The target is the Gnk2-homologous domain of cysteine-rich receptor-like protein kinase 25 from Arabidopsis thaliana.

Target sequence: IRPGVFLTNKQNITENQVSRFNESLPALLIDVAVKAALSSRKFATEKANFTVFQTIYSLVQCTPDLTNQDCESCLRQVINYLPRCCDRSVGGRVIAPSCSFRYELYPF

Starting antibody Fv, with its heavy (HC) and light (LC) chains each numbered sequentially: VH: EVQLVESGAEVKKPGSSVKVSCKASGYDFTDYGIHWVRQAPGQGLEWMGGIDPEDGTTYYAQKFQGRVTITADESTSTAYMELSSLRSEDTAVYYCARGLSRRYLIFGVWGQGTTVTVSS VL: QSALTQPASVSGSLGQSVTISCTGTSSDVGGFQIFSWYQQHPGKAPNLMIYETFPRSGVSNRFSGSKSGNTASLTISGLQAEDEADYYCSSSRRFTRMVFGGGTKLTVL

Computed backbone of the complex, before any changes:
């Protein structure tokens, strides 16, 4: 699967937090992807505490015609684009024909 | 720093029970599940079950269903695993572990392990 | 739930690369399975190295994970003496269950 659109925030995570962010963000996105795949709406949000002052907010969705398995597969493939699309960025969106994810450090 | 500290080693007789504690610190206890993994001498890792401390929902591996009880006390940030009707093959190191996320069993933090020896 | 299959042992020389495989079955889990890799030195608790293809924070970039179909692979490049350990893969889904592979003993020659 190839994403059609990458959108990233120009602001980056501070250097001393990058390692921690690179652990927390994929874990959150994998968690919410399965939540969405099991949902009848094929849509889910979730958040994770990142630091005492910062929370990562996420949203994922699939087109409603996808099976549970196809939705989860699509979302996992787009999540694997994190190093290419969104390295260190405080926010990002990856949009593919059948699924998408978004994350930010603020509620949306 | 996120830490899990387990209770001390136990020596038990067959037919008795053991209860191991796992005290968590350095994070909000209800944000992550606590799970139990054991390892018999010279053997591999074996998941026993876990608990979501937010609502108390428990999950047990089929092998241990009926013998294991996992609980959590939010006020003390402590999880417990109780294994009943002990047999010699239950001799093992018992680890508690915390996930990297609320729902998934990806264990980023481990206790130091509690040795339980079952002998007559 | 079906077992995860790992080789019992692998070996490699200092400075070389090794790959440890872990294979489940598609009929057991569909697409919901999360693979992870743990390193365990004797007498120590397991240590998470890789989940899916993502390295754990603080883990050397000599360790990398990949996944193809029902097989996950852990690759260790530039082998060092301290890499000699047992390595376990695991497969998990939220709210249901987790399974570990039988473990692979890595010997560094």
């Amino acid at each position: 699967i190839r994403p059609g659109v990458f959108l990233t925030n120009k602001q980056n995570i501070t250097e001393n937090q990058v390692s921690r962010f690179n652990e927390s963000l994929p874990a959150l996105l994998i968690d919410v992807a399965v939540k969405a795949a099991l949902s009848s709406r094929k849509f889910a949000t979730e958040k994770a505490n990142f630091t005492v002052f910062q929370t990562i907010y996420s949203l994922v969705q699939c087109t409603p015609d996808l099976t549970n398995q196809d939705c989860e597969s699509c979302l996992r493939q787009v999540i694997n684009y994190l190093p290419r699309c969104c390295d260190r960025s405080v926010g990002g969106r990856v949009i593919a024909p059948s699924c998408s994810f978004r994350y930010e450090l603020y509620p949306f | 720093e996120v830490q899990l500290v387990e209770s001390g080693a136990e020596v038990k007789k067959p037919g008795s029970s053991v209860k191991v504690s796992c005290k968590a610190s350095g994070y909000d206890f209800t944000d992550y599940g606590i799970h139990w993994v054991r390892q018999a001498p010279g053997q591999g890792l074996e998941w026993m079950g876990g608990i979501d401390p937010e609502d108390g929902t428990t999950y047990y591996a089929q092998k241990f269903q009926g013998r294991v009880t996992i609980t959590a006390d939010e006020s003390t940030s402590t999880a417990y695993m109780e294994l009943s009707s002990l047999r010699s093959e239950d001799t093992a190191v018992y680890y508690c572990a915390r996930g990297l996320s609320r729902r998934y069993l990806i264990f980023g933090v481990w206790g130091q392990g509690t040795t339980v020896t079952v002998s007559s | 739930q079906s077992a995860l299959t790992q080789p019992a042992s692998v070996s490699g020389s200092l400075g070389q690369s090794v790959t440890i495989s872990c294979t489940g079955t598609s009929s057991d889990v569909g697409g919901f399975q999360i693979f992870s890799w743990y390193q365990q030195h004797p007498g120590k608790a397991p240590n998470l190295m890789i989940y899916e293809t993502f390295p754990r924070s603080g883990v050397s970039n000599r360790f990398s994970g990949s996944k193809s179909g029902n097989t996950a692979s852990l690759t260790i490049s530039g082998l060092q003496a301290e890499d000699e350990a047992d390595y376990y893969c695991s497969s998990s889904r939220r709210f249901t269950r987790m399974v570990f592979g039988g473990g692979t003993k890595l010997t560094v020659l």

All structures and binding effects here are computed, not measured, and may be mistaken.

## Candidate 1: LC G31D

Is LC G31D a substitution I'd regret ordering, binding-wise? Probably; predicted binding looks worse, with some doubt. The CDR-L1 glycine only grazes target E72 and R76. Aspartate adds a hydrogen bond to target Q69, but neighboring LC F32 loses its contact with target E72. A negative charge near that glutamate may cost more than the bond returns. The starting design stays.

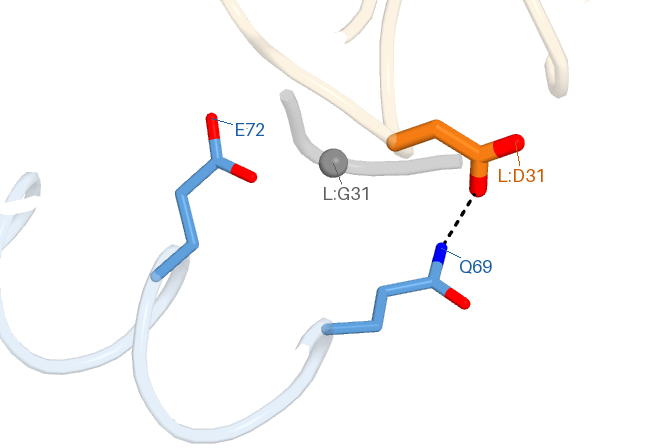
LC G31D, with the old residue in gray, the new one in orange, and target Q69 and E72 in blue. The close-ups each come from a single predicted structure, whose polar contacts are dashed; some don't hold up in repeat predictions, and the text doesn't count them.

## Candidate 2: HC Y104V

What's the binding outcome of HC Y104V? A large predicted improvement. The CDR-H3 tyrosine rests against target V34, whereas valine sits against target D31. The backbones of HC R102 and R103 now both hydrogen-bond to that aspartate, although HC D31 loses its bond to target N49. The smaller side chain seems to let the loop settle against the target helix. This becomes the best design so far.

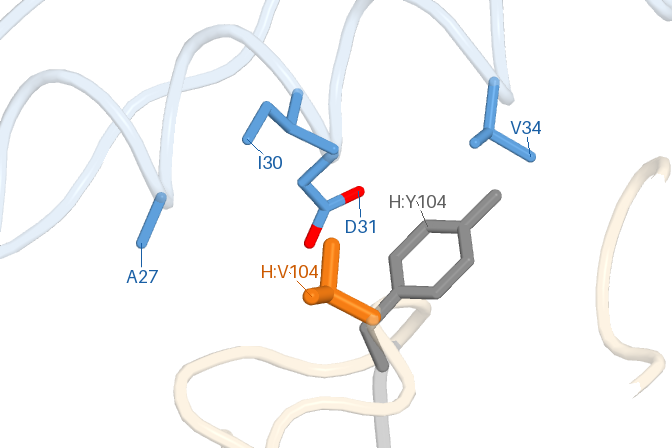
HC Y104V with target A27, I30, D31 and V34.

## Candidate 3: HC R103H + LC Y51Q

Would HC R103H + LC Y51Q be expected to bind less well than the best design so far? Yes, weaker binding is predicted. HC R103 forms salt bridges with target D31 and E46, while histidine manages only a hydrogen bond to E46. At LC framework position 51, glutamine keeps tyrosine's bonds to the target backbone but gives up its packing against target P26 and I30. The pose also shifts. Either substitution could be responsible, and neither is kept.

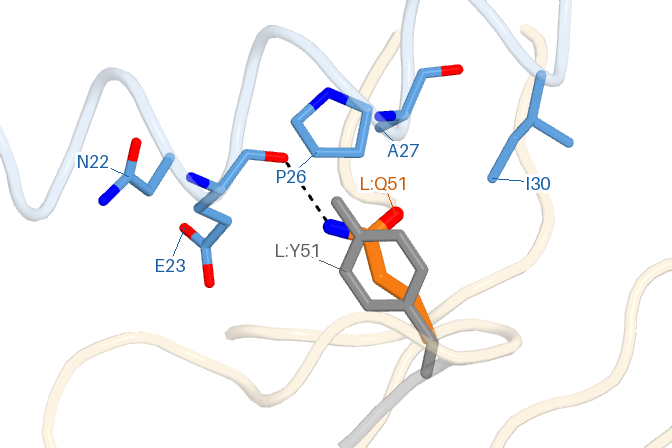
LC Y51Q with target N22, E23, P26, A27 and I30.

## Candidate 4: LC G30T + LC E52S

Would LC G30T + LC E52S outcompete the best design so far for the target? No, it is predicted to lose. Threonine reaches target S73, where glycine merely brushes target Q69. Serine, however, makes no steady contact in place of the salt bridge from LC E52 to target R76, and the pose moves. The lost charge pair is a plausible cause, though the two effects cannot be separated. Both substitutions are dropped.

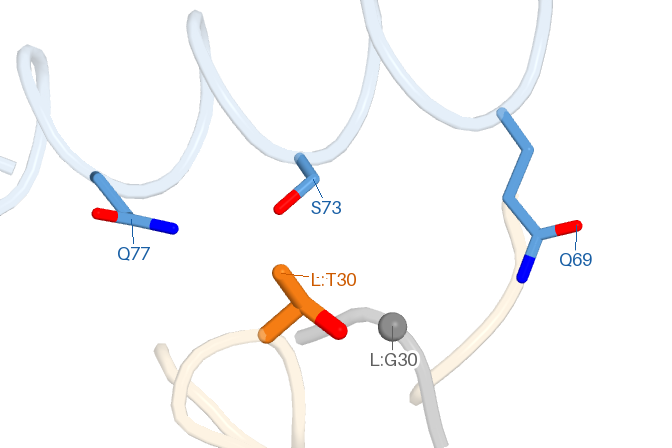
LC G30T with target Q69, S73 and Q77.

## Candidate 5: LC Y51M

Is the LC Y51M variant predicted to bind less well than the best design so far? Yes, its computed binding is poorer. Tyrosine lies across target P26, A27 and I30 and hydrogen-bonds to the backbone of target E23 and A27. Methionine only leans on E23. A flexible chain with neither ring nor hydroxyl apparently cannot do both jobs, so tyrosine stays.

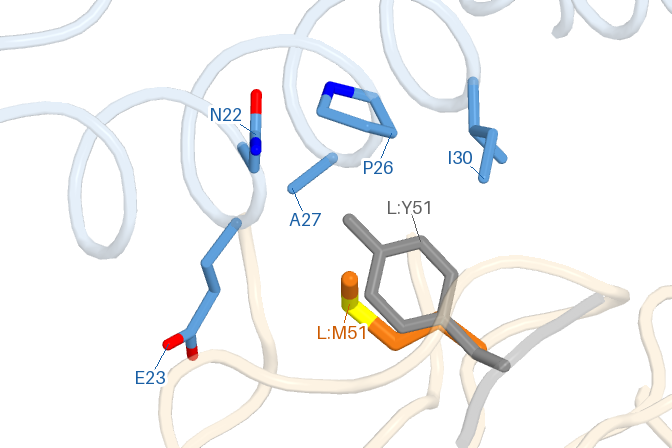
LC Y51M with target N22, E23, P26, A27 and I30.

## Candidate 6: HC R103Y

Would I regret ordering HC R103Y? Probably; modelled binding gets worse. Tyrosine still touches target D31, but the salt bridges to target D31 and E46 disappear, as do the hydrogen bonds from HC S101, R102 and R103 to D31. This suggests that bulk cannot replace a positive charge facing two acidic residues. Arginine is retained.

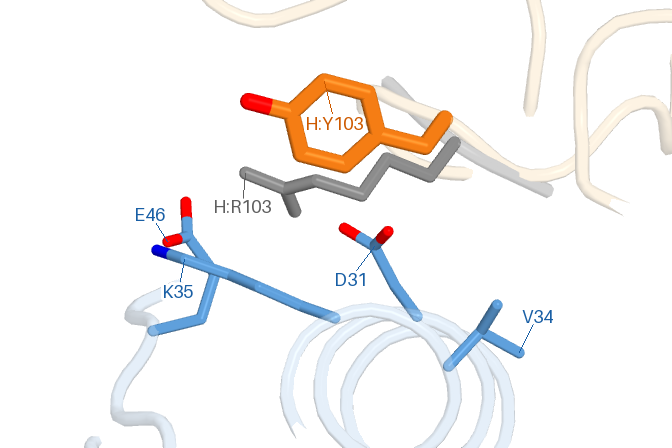
HC R103Y with target D31, V34, K35 and E46.

## Candidate 7: LC G31R + LC R94L

What does LC G31R + LC R94L do to binding? No meaningful shift is predicted. Both original residues make only glancing contact. The new arginine bonds to target R76 through its backbone and the leucine meets target Q69, while HC S101 and R102 lose hydrogen bonds to target D31. Gains and losses may cancel, and the pair is not carried forward.

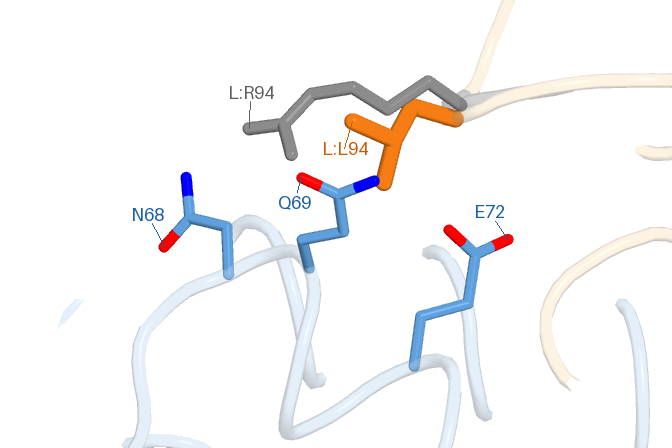
LC R94L with target N68, Q69 and E72.

## Candidate 8: HC D28T + HC V104Y

Is HC D28T + HC V104Y expected to bind less well than the best design so far? Yes, weaker binding is expected. HC position 28 has no steady target contact with either residue. The restored tyrosine lies against target A27 and I30 instead of D31. HC R102 loses its backbone bond to target D31, and HC R103 its salt bridge to target E46. This fits the idea that a large ring at HC 104 unsettles the loop, although HC D28T may contribute. Neither is adopted.

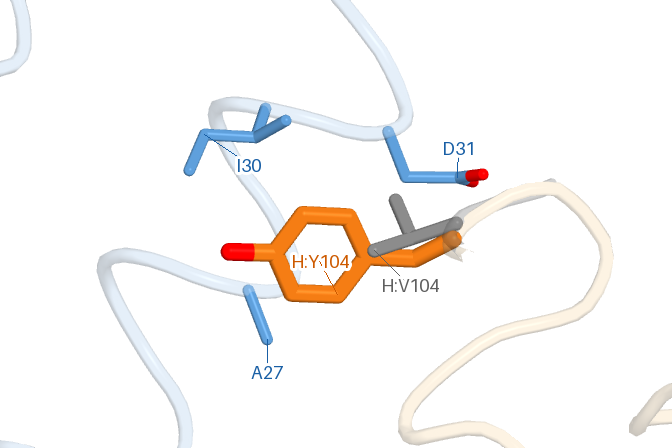
HC V104Y with target A27, I30 and D31.

## Candidate 9: LC I34Q

Would LC I34Q beat the best design so far in a contest for the target? No, the prediction has it losing. Isoleucine and glutamine both contact target I30 and R76, but with glutamine, LC Y51 loses its hold on target A27 and LC S57 its backbone bond to target E23. New contacts elsewhere do not appear to compensate. A polar amide may be a poorer neighbor for the nonpolar target I30, and isoleucine remains.

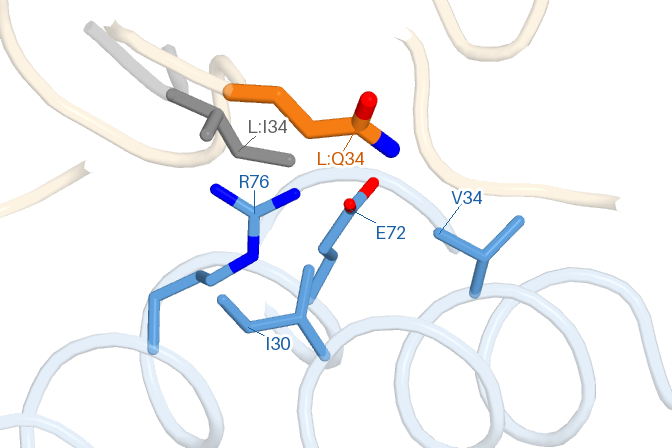
LC I34Q with target I30, V34, E72 and R76.

## Candidate 10: HC R102N

Does HC R102N weaken predicted binding relative to the best design so far? Yes, computed binding is weaker. Arginine hydrogen-bonds to target D31 through its backbone, while asparagine hardly reaches that residue. LC Y51 also loses contacts with target P26 and A27. Since asparagine has the same backbone atoms, the effect is probably indirect, perhaps through loop shape. The substitution is set aside.

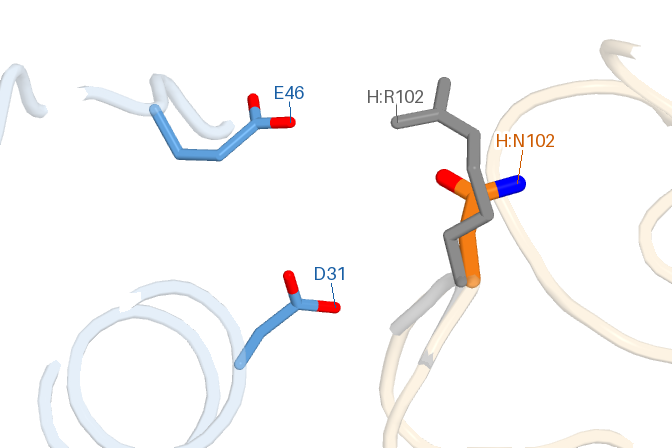
HC R102N with target D31 and E46.

## Candidate 11: LC T53V

Is LC T53V an order I'd come to regret? No, it improves predicted binding. The CDR-L2 threonine has no lasting target contact, but valine nestles against target N80. Its neighbors join in: LC E52 hydrogen-bonds to N80 and LC F54 presses against it. Exchanging a hydroxyl for a methyl preserves the branched shape and may help this stretch lie against the helix. This is now the best design so far, carrying HC Y104V + LC T53V.

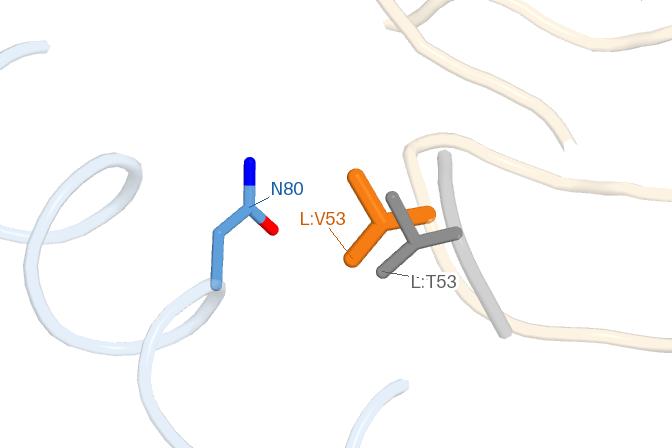
LC T53V with target N80.

## Candidate 12: LC I34V + LC R93S

What's the outcome for binding of LC I34V + LC R93S? A predicted reduction. Valine, one carbon smaller than isoleucine, only skims target I30 and R76. Serine loses the faint contact of LC R93 with target Q69. Looser packing at LC 34 looks the likelier cause, but the pair does not isolate it. Both are left behind.

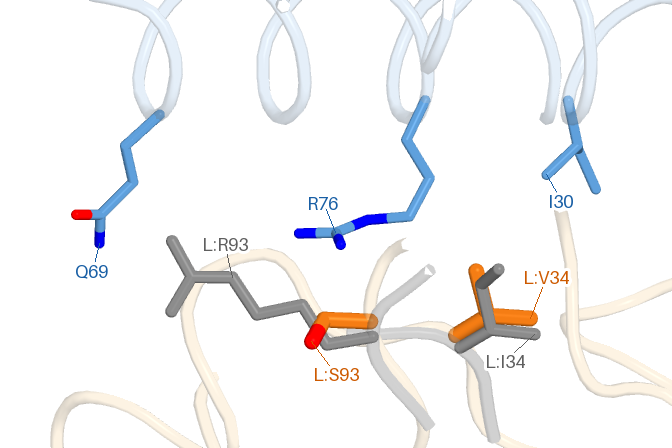
LC I34V + LC R93S with target I30, Q69 and R76.

## Candidate 13: HC T57D + HC F107L

Would weaker binding be expected from HC T57D + HC F107L than from the best design so far? No; slightly better binding is predicted. Neither HC 57 in CDR-H2 nor HC 107 in CDR-H3 steadily touches the target before or after, so the contacts do not explain the gain. Both substitutions join the best design so far, with no way to credit either alone.

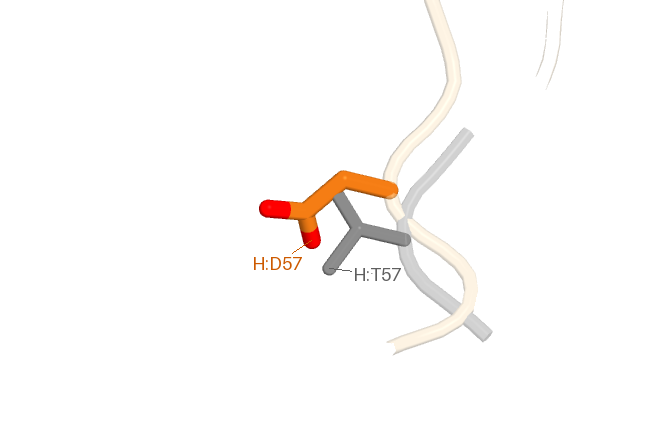
HC T57D, with no target residue near enough to be drawn.

## Candidate 14: HC R103D

Would HC R103D outcompete the best design so far? No, it is predicted to lose by a wide margin. Aspartate keeps the backbone bond to target D31 but forfeits arginine's salt bridges to target D31 and E46, along with its packing against target D31, V34 and K35. It also places a negative charge beside D31. Turning attraction into repulsion plausibly explains the size of the drop. Arginine stays.

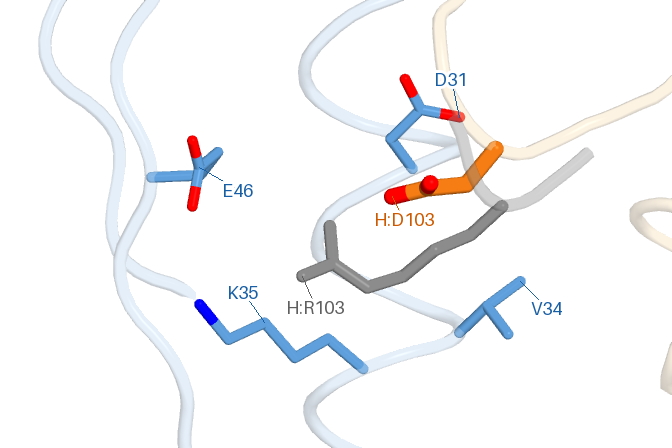
HC R103D with target D31, V34, K35 and E46.

## Candidate 15: LC R93Y

Is the LC R93Y variant predicted to bind less well than the best design so far? No, its modelled binding is about the same. Arginine and tyrosine alike only graze target Q69 from CDR-L3, and no other contacts change. The position seems too peripheral for this exchange to matter, and it is not kept.

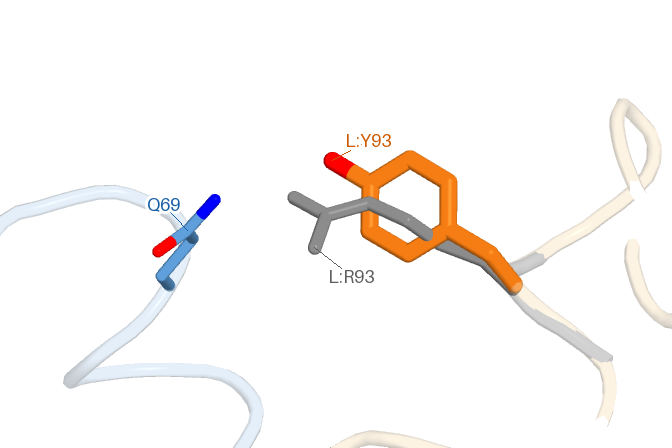
LC R93Y with target Q69.

## What the target wants

The best design overall is candidate 13, which carries HC T57D + HC Y104V + HC F107L + LC T53V and is predicted to bind far better than the start.

Final sequence: VH: EVQLVESGAEVKKPGSSVKVSCKASGYDFTDYGIHWVRQAPGQGLEWMGGIDPEDGDTYYAQKFQGRVTITADESTSTAYMELSSLRSEDTAVYYCARGLSRRVLILGVWGQGTTVTVSS VL: QSALTQPASVSGSLGQSVTISCTGTSSDVGGFQIFSWYQQHPGKAPNLMIYEVFPRSGVSNRFSGSKSGNTASLTISGLQAEDEADYYCSSSRRFTRMVFGGGTKLTVL

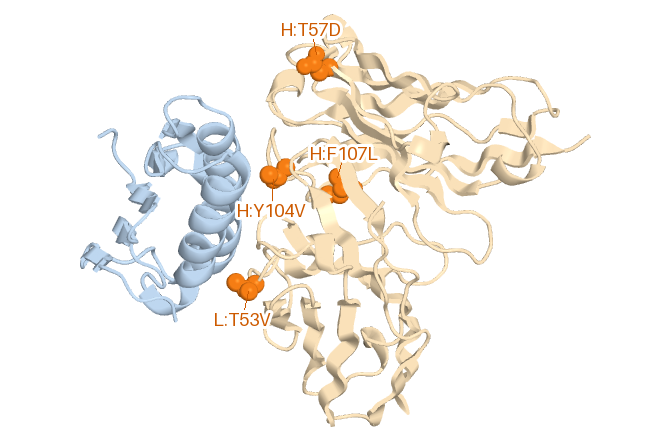
The whole final complex, with the target in pale blue, the binder in pale orange and the side chains that differ from the start as orange spheres.

The predictions favor a CDR-H3 gathered around target D31, with hydrogen bonds from HC S101 and the backbones of HC R102 and R103. Arginine suits HC 103, where it bridges target D31 and E46, and it fares better than asparagine at HC 102. At HC 104, a compact valine, which ends up against target I30, is preferred to tyrosine.

On the LC, they favor tyrosine at 51 for combined packing and hydrogen bonding, a full-sized nonpolar isoleucine at 34 against target I30 and R76, and valine at 53 beside target N80. LC E52 also bonds to N80 and looks worth keeping, though it is never changed alone. LC F32, Q33, F54, R56 and S57 add modelled contacts whose importance is untested.

Above all, the predictions argue against a negative charge at HC 103. They also disfavor trading that arginine for a ring, adding tyrosine's bulk at HC 104, removing the ring at LC 51, and making LC 34 polar or, less certainly, smaller.